Editing an antibody Fv against an Lrp/AsnC family regulator

A tryptophan sits on a target helix, flanked by acidic side chains and a turn away from a methionine and a phenylalanine. It belongs to an Lrp/AsnC family transcriptional regulator from a Desulfobacteraceae bacterium, possibly shown here as a single domain. The binder is an antibody Fv, numbered sequentially along each chain. All structures and binding effects here come from computation, not measurement.

Target: MKEPQNLEEIDRKILDIISHYGNLEFMELWDEIGEDDTLKEHIMTKEEALRRFEFLEAQGFVKSVTDDEGITLWALKK

Starting Fv: VH: QVQLQQSGAELVRPGTSVKVSCKASGYTLIYSPDEWIKQRPGQGLEWIGVINIHNGIINYNEKFRVKATLTADKSSSTAYMQLSSLTSDDSAVYFCARLYFFYWGQGTLVTVSA VL: DIVMTQAAPSVPVTPGESVSISCRSSKSVQNSNGKNFLFWFLQRPGQSPQVLIYRASRRDSGVPDRFSGSGSGTAFTLRISRVEAEDVGVYYCMQDLKRPYTFGSGTRLEIK

The two are predicted to dock like this:
């Protein structure tokens, strides 16, 4: 069994958002980041948020999927 | 910081085609769809369509479905818009935008002149 | 298509005063979760449009708090308090609830 990578608290909170709401497009995730008192202080730009998503995808925690309208959604892997 | 660089101004004749490019730099965000917007004086802003650079899925405003062809090269994070059968009505500034309209290119002036 | 209407083509203002710019949509731009899919852009002379407000009321990063958005459903207002010279330009609303995305005709802010 692979061991989980050591995640920062902010990464765990991002994963919790996706777990709670299901598949979300980036702007929906950005809305939730802005509502979280901890995340909004640590992720102050959209570029940083996208960098965190790319990191989480590279580590195998999330994946991008595309719906029938071409909208990219971020989803938990597994 | 994301920066979008568009290709330079075009002066073209009616009935020809033109291809405008839009390259992202700073971050190579392949999941960021590329939006295209037309601006003519007195006509305001019109959304042309969007291309998902990662998988090539495109949605057009029906008004532009015959006029515009969107393509992309994800390895270079570059989106393209080709305008065909040009008329004077196509003279405009054309913008690209990424990350849902939060980052805009500088615009490309297309002038169609006999 | 959802038609976006900005009734005022221009609004003159004295520096330091406040101004409101209106935008109406032909159909609701509110989704089932109560979120209003409405952008406000500023296009300064010779520049590309830039986002001021998204989701009707949320300021983009770096946008001064003297810009505020309000409204719901079909009627929206951008308020600019303590207008400065740098606020000169054309203000556009846009709905992004339903494709094709559509813009208002713009309202030009003029400083006197």
């Amino acid at each position: 069994m692979k061991e989980p990578q050591n995640l920062e608290e902010i990464d765990r909170k991002i994963l919790d958002i996706i777990s709670h709401y299901g598949n979300l497009e980036f702007m929906e995730l950005w809305d939730e980041i802005g509502e979280d008192d901890t995340l909004k202080e640590h992720i102050m730009t959209k570029e940083e948020a996208l960098r965190r998503f790319e990191f989480l995808e590279a580590q195998g925690f999330v994946k991008s999927v595309t719906d029938d309208e071409g909208i990219t959604l971020w989803a938990l892997k597994k | 910081q994301v920066q979008l660089q568009q290709s330079g101004a075009e002066l073209v004749r009616p009935g020809t085609s033109v291809k405008v490019s839009c390259k992202a730099s700073g971050y190579t965000l392949i999941y960021s769809p590329d939006e295209w917007i037309k601006q003519r004086p007195g006509q305001g802003l019109e959304w042309i369509g969007v291309i998902n650079i990662h998988n090539g899925i495109i949605n057009y405003n029906e008004k532009f479905r015959v006029k515009a062809t969107l393509t992309a090269d994800k390895s270079s994070s570059t989106a393209y818009m080709q305008l065909s059968s040009l008329t004077s009505d196509d003279s405009a500034v054309y913008f690209c935008a990424r990350l849902y309209f939060f980052y805009w290119g500088q615009g490309t002036l297309v002038t169609v002149s006999a | 298509d959802i038609v976006m209407t900005q009734a005022a083509p221009s609004v003159p203002v004295t520096p330091g005063e406040s101004v409101s710019i209106s935008c109406r949509s032909s159909k609701s731009v509110q989704n089932s979760n109560g979120k209003n899919f409405l952008f406000w852009f500023l296009q300064r002379p010779g520049q590309s449009p830039q986002v001021l407000i998204y989701r009707a009321s949320r300021r983009d990063s770096g946008v001064p708090d003297r810009f505020s958005g309000s409204g719901s459903g079909t009627a929206f207002t951008l308020r600019i308090s303590r207008v400065e010279a740098e606020d000169v330009g054309v203000y556009y609303c846009m709905q992004d609830l339903k494709r094709p995305y559509t813009f208002g005709s713009g309202t030009r802010l003029e400083i006197k």

At the start, the light chain meets target W30 and its acidic neighbours D31 and E35. Heavy CDR-H3 covers target F26, M27, K46 and L50, while CDR-H1 and CDR-H2 reach the strands around target T66, T72 and W74. Each round edits the parent, the best design so far.

Round 1 combines heavy I57→G, N59→I and Y100→E with light R99→A. In silico, affinity declines relative to the parent. No reliable pose emerges, so the new contacts are unknown. In the parent, heavy Y100 lies against target F26 and M27, heavy I57 against G70, and light R99 hydrogen-bonds to the E69 backbone. Putting a carboxylate beside nonpolar residues may be costly, but the edits cannot be separated.

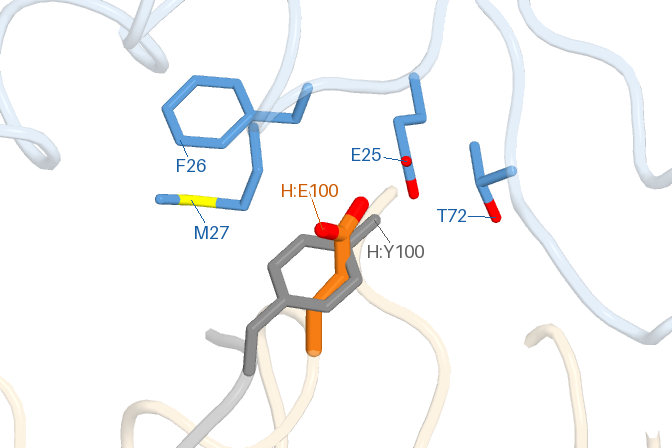
Heavy Y100→E near target F26 and M27, with the old side chain gray, the new one orange and target residues blue. In every panel, a dashed line is a polar contact in that particular model; the text counts only contacts that most of the models share.

Round 2 makes heavy T28→V, N55→S and Y100→H with light R58→N. The modelled binder holds on about as tightly as the parent, which stays. Heavy V28 picks up target L50, heavy S55 touches T66 without the old hydrogen bond, and heavy H100 keeps M27 but not F26. Light N58 gives up the salt bridges to target D31 and E35, though light K35 now reaches E35. Gains and losses may cancel.

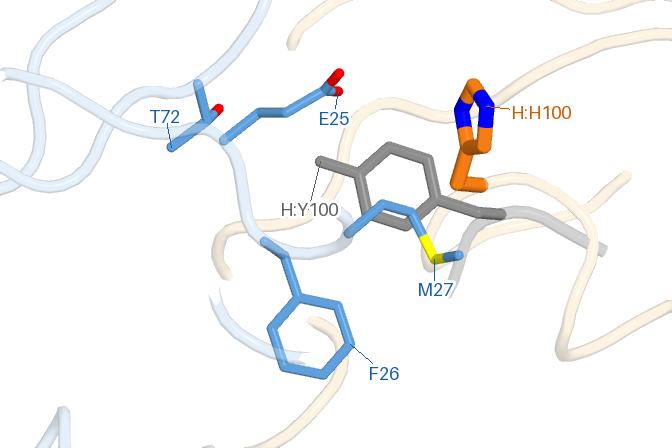
Heavy Y100→H beside target F26 and M27.

Round 3 is heavy L29→K in CDR-H1. Predicted engagement persists about unchanged, and the edit is dropped. The leucine only grazes target L50, and the lysine only grazes E57, forming no salt bridge. Heavy Y27 also loses target R51 at no evident cost.

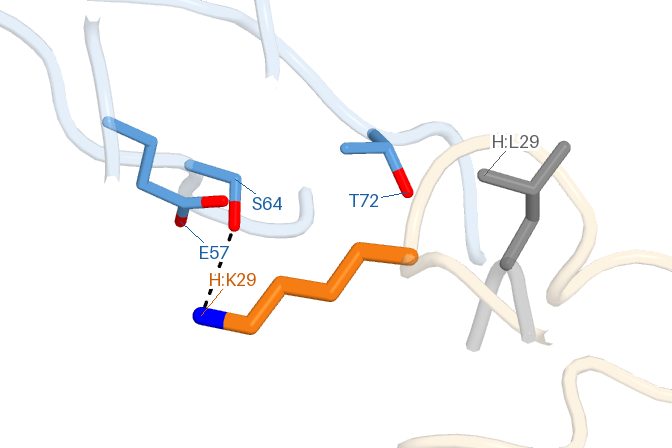
Heavy L29→K near target E57, S64 and T72, with the old binder laid onto the new pose.

Round 4 is light N33→R in CDR-L1. Against the parent, the computed result is better, and this becomes the new parent. The asparagine has no lasting contact, whereas the arginine lies against target Y21 and forms salt bridges with E28 and E32. Its length and charge probably let it reach an acidic patch that was going unused. Nearby, light K35 switches from target D31 to E35.

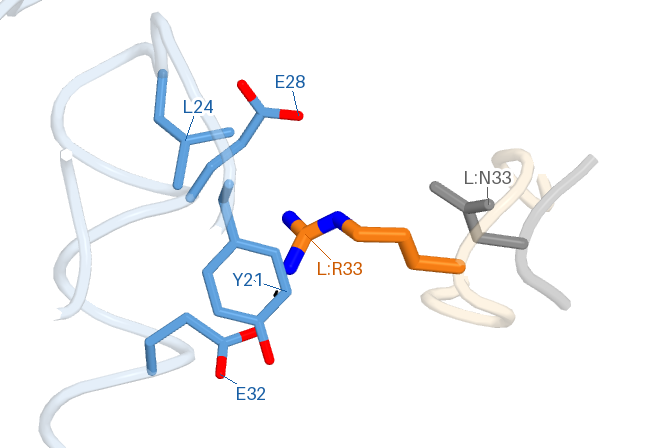
Light N33→R among target Y21, E28 and E32.

Round 5 combines heavy N55→D and I57→K with light R33→K and R99→K. Modelled affinity falls below the parent's. Both new heavy residues hydrogen-bond to target T66, but light K33 keeps only E28, losing Y21 and E32. Light K99 holds the target E69 backbone and loses I71. Lysine preserves the charge without arginine's flat guanidinium group, which may matter, although no edit is isolated.

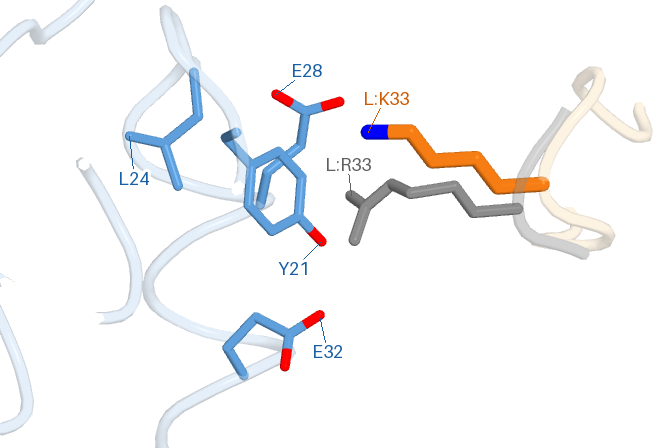
Light R33→K near target Y21, E28 and E32.

Round 6 is light Y54→F, a framework position. After this edit, the binder is predicted to hold the target more loosely than the parent does. The ring still rests against target M27 and W30, but the hydrogen bond to W30 goes with the hydroxyl. That bond therefore seems to contribute beyond the packing.

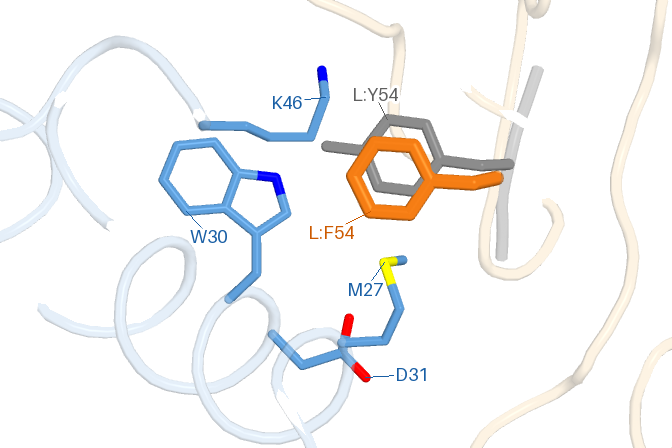
Light Y54→F beside target M27 and W30.

Round 7 is light F37→H in CDR-L1. Predicted engagement strengthens, and the edit joins light R33 in the parent. Neither side chain makes a lasting target contact. Elsewhere, heavy I57 leaves target G70 and light R99 leaves I71. The contacts do not explain the gain.

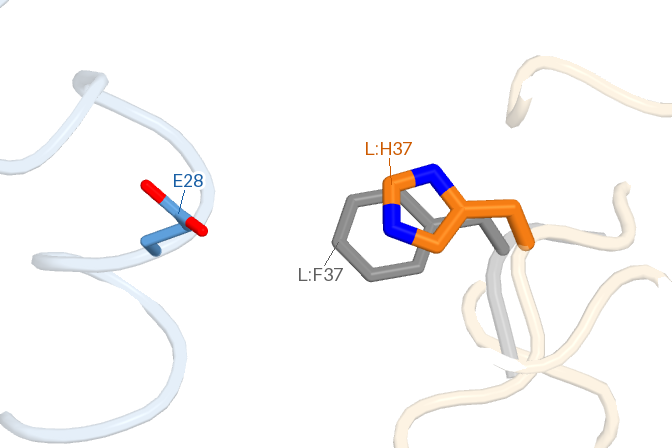
Light F37→H with target E28.

Round 8 is light R58→K in CDR-L2. The computed comparison with the parent comes out even, so arginine stays. Its salt bridge to target E35 gives way to a faint touch on D31. As round 2 also suggests, this particular ion pair seems dispensable.

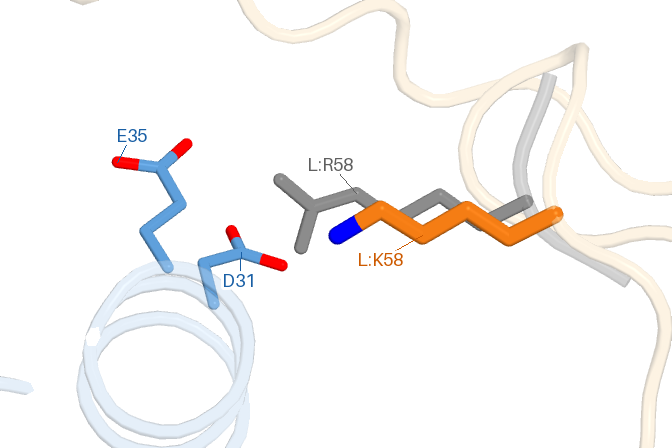
Light R58→K near target D31 and E35.

Round 9 is heavy I57→T in CDR-H2. In silico, affinity is on par with the parent's, and isoleucine stays. Threonine keeps the contact with target T66 and adds G70. Both side chains are β-branched, and the smaller one apparently covers this spot well enough.

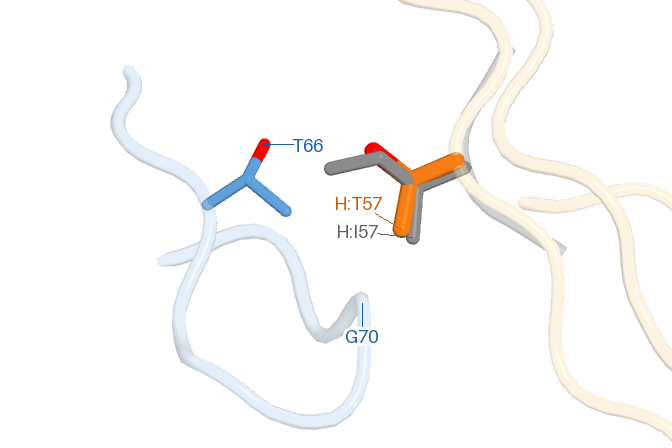
Heavy I57→T beside target T66 and G70.

Round 10 is light Y54→R. The modelled binder grips more loosely than the parent. Arginine keeps target M27 and gains a salt bridge to D31, but loses both the packing and the hydrogen bond with W30. Even on this acidic helix, an added ion pair does not appear to repay the loss of the tryptophan.

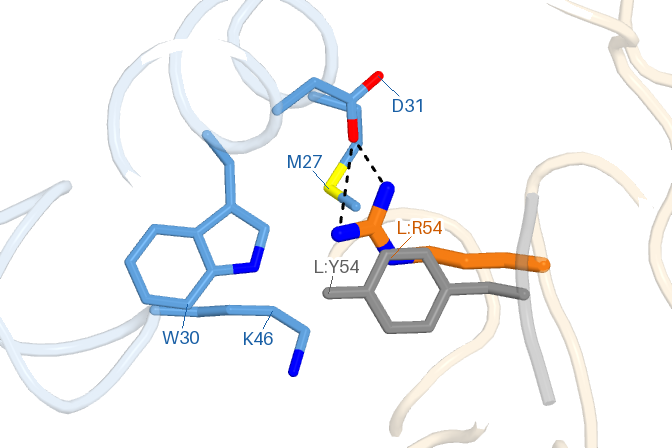
Light Y54→R among target M27, W30 and D31.

Round 11 is heavy N52→S in CDR-H2. Computed engagement stays at the parent's level, and the edit is not kept. The asparagine hydrogen-bonds to target T72, while the shorter serine only brushes T66 and T72. That bond seems to count for little in this parent.

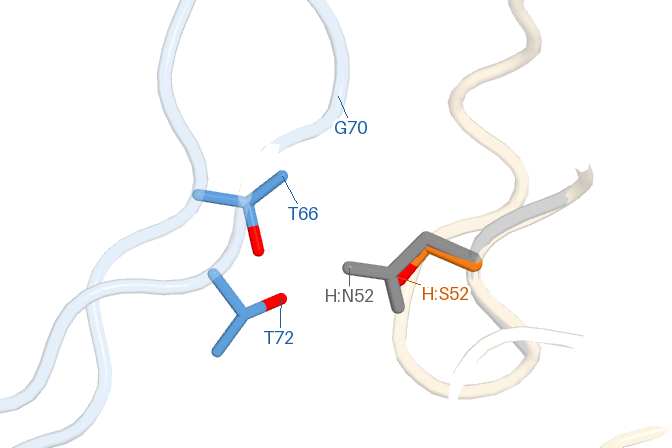
Heavy N52→S near target T66 and T72.

Round 12 is heavy Y31→R in CDR-H1. The prediction puts it level with the parent, so tyrosine stays. The tyrosine hydrogen-bonds to target E57 and lies against S64 and W74. Arginine keeps W74, touches E54, forms a salt bridge with E57 and hydrogen-bonds to S64. Each offers a flat surface and a hydrogen-bond donor, which may make them interchangeable here.

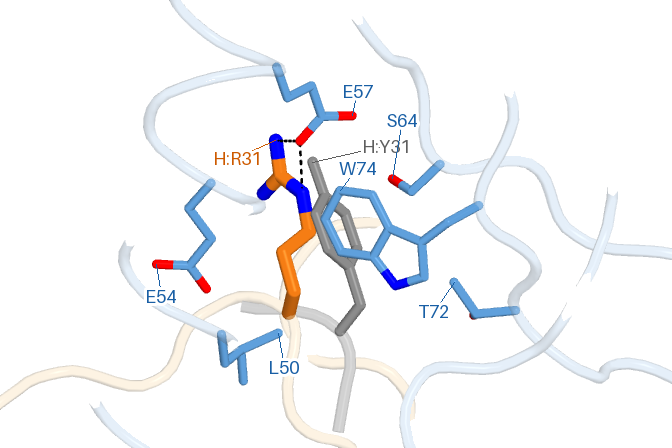
Heavy Y31→R among target E54, E57, S64 and W74.

Round 13 is light R99→S in CDR-L3. Predicted affinity drops relative to the parent. Arginine hydrogen-bonds to the backbone of target E69, in a loop between strands, and serine makes no lasting contact. The position probably needs a long donor to span the gap.

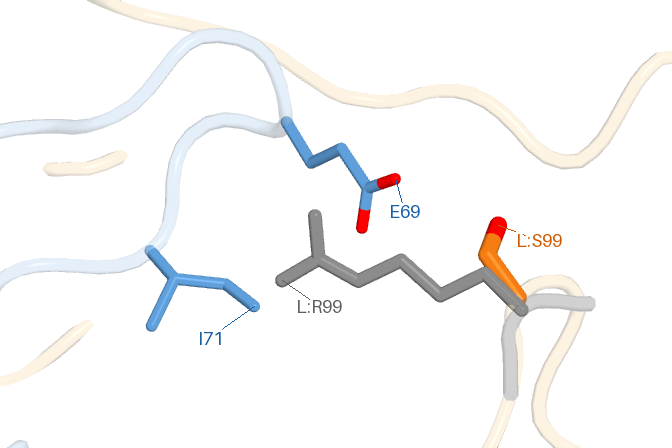
Light R99→S near target E69 and I71.

Round 14 is light Y54→L. After this edit, the modelled hold is far looser than the parent's. Leucine scarcely reaches target M27 and W30 and cannot supply the hydrogen bond. The pose shifts, with heavy Y27 losing target R51 and heavy Y31 losing E57. Taken with rounds 6 and 10, this suggests that the tyrosine helps seat the whole Fv, using both ring and hydroxyl.

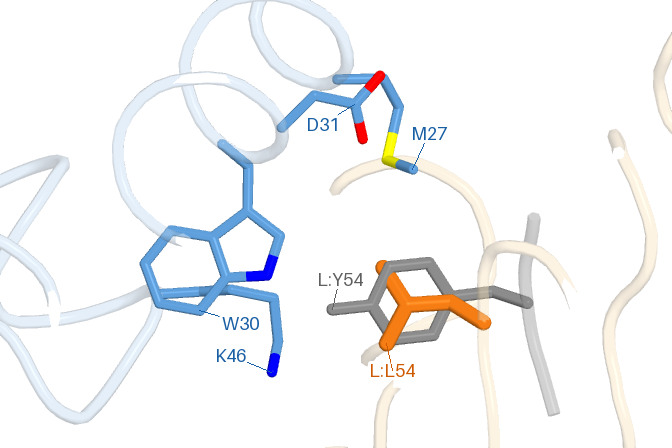
Light Y54→L beside target M27 and W30.

Round 15 makes heavy S32→P, P33→Q, H54→K and N55→S. Predicted engagement intensifies, and all four edits enter the parent. Heavy positions 32 and 33 previously have no lasting contact. Now both lie against target T72, and heavy Q33 hydrogen-bonds to its side chain and backbone. Heavy K54 only skims target S64, like the histidine before it, and heavy S55 gives up the hydrogen bond to T66.

Elsewhere in CDR-H1, heavy T28 and I30 gain target L50 and T28 hydrogen-bonds to E54, while heavy Y27 loses R51 and Y31 loses E57. Moving the proline may reshape the loop to fit the strand and helix, but no single edit can take the credit.

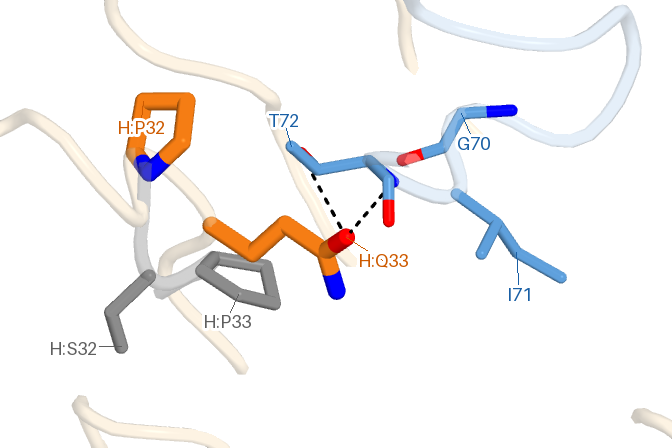
Heavy P33→Q and S32→P beside target G70, I71 and T72.

Round 16 combines heavy N52→F, S55→R and F102→Y with light R33→P. The computed result is far worse than the parent's, with no dependable pose to inspect. In the parent, heavy N52 hydrogen-bonds to target T66 and T72, heavy F102 covers M27 and K46, and light R33 holds Y21 and E28. Crowding at the strands and loss of the arginine are both plausible causes.

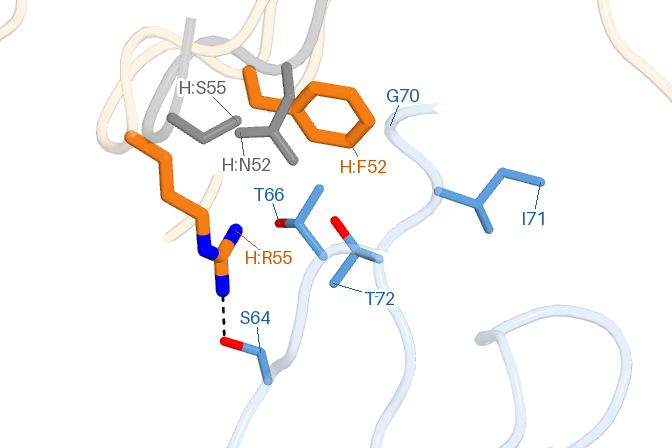
Heavy N52→F and S55→R near target T66, G70 and T72.

Round 17 combines heavy S55→Q and I57→N with light R33→H and R55→N. In silico, affinity slips below the parent's. Heavy Q55 remains marginal, and heavy N57 loses the close fit to target T66 and G70. Light H33 keeps target Y21 but trades the E28 salt bridge for a hydrogen bond, and light N55 loses the salt bridge to D31. Less positive charge facing the acidic helix is a likely, though unisolated, cause.

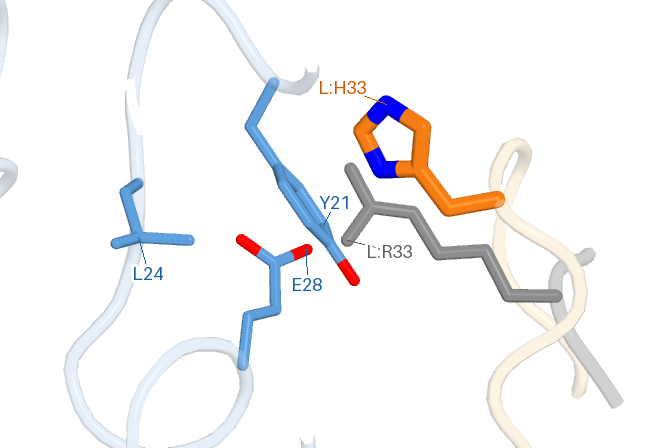
Light R33→H beside target Y21 and E28.

Round 18 is light R55→G in CDR-L2. The binder is expected to hold on more loosely than the parent. Arginine both lies against target D31 and pairs with its charge, and glycine does neither. This fits round 17 and suggests that this ion pair matters more than the one made by light R58.

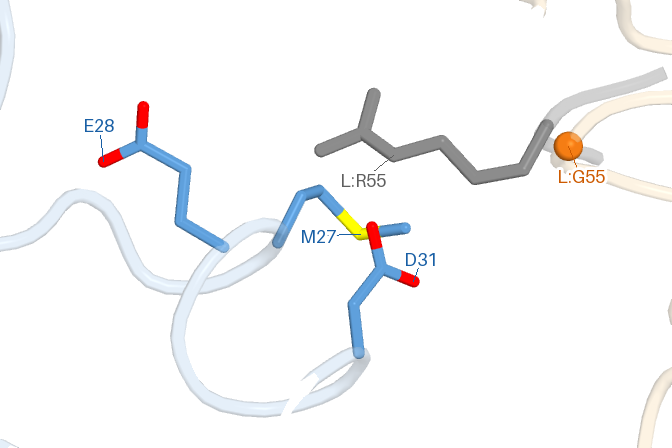
Light R55→G near target M27, E28 and D31.

The best design is the one from round 15, carrying light N33→R and F37→H with heavy S32→P, P33→Q, H54→K and N55→S. It is predicted to bind far better than the start, with moderate confidence in the modelled interface.

Final Fv: VH: QVQLQQSGAELVRPGTSVKVSCKASGYTLIYPQDEWIKQRPGQGLEWIGVINIKSGIINYNEKFRVKATLTADKSSSTAYMQLSSLTSDDSAVYFCARLYFFYWGQGTLVTVSA VL: DIVMTQAAPSVPVTPGESVSISCRSSKSVQNSRGKNHLFWFLQRPGQSPQVLIYRASRRDSGVPDRFSGSGSGTAFTLRISRVEAEDVGVYYCMQDLKRPYTFGSGTRLEIK

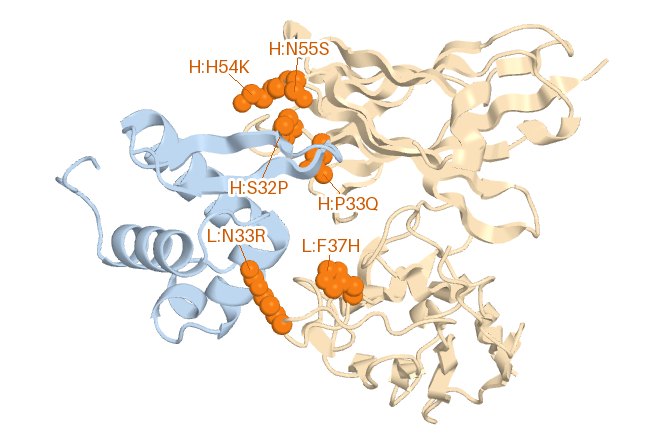
The final complex, with the target pale blue, the binder pale orange and side chains that differ from the start as orange spheres.

For this target, the predictions favor tyrosine at light 54, with its ring against target M27 and W30 and its hydroxyl bonded to W30. They favor arginine at light 33 for target Y21 and E28, at light 55 for D31, and at light 99 for the E69 backbone. Histidine is preferred to phenylalanine at light 37, for reasons that remain unclear.

On the heavy chain, they favor the set of edits that brings P32 and Q33 against target T72, with T28 and I30 on the helix around L50. Heavy L99, Y100 and F102 cover target F26, M27, K46 and L50 with large, uncharged side chains, though none is tested alone. Heavy 29, 31, 52 and 57 and light 58 each tolerate the single substitution tried.

The predictions argue against replacing light Y54, even to gain a salt bridge, and against shortening light R55 or R99. Glutamate at heavy 100 and bulky residues at heavy 52 and 55 are also suspect, but only on the evidence of combined edits.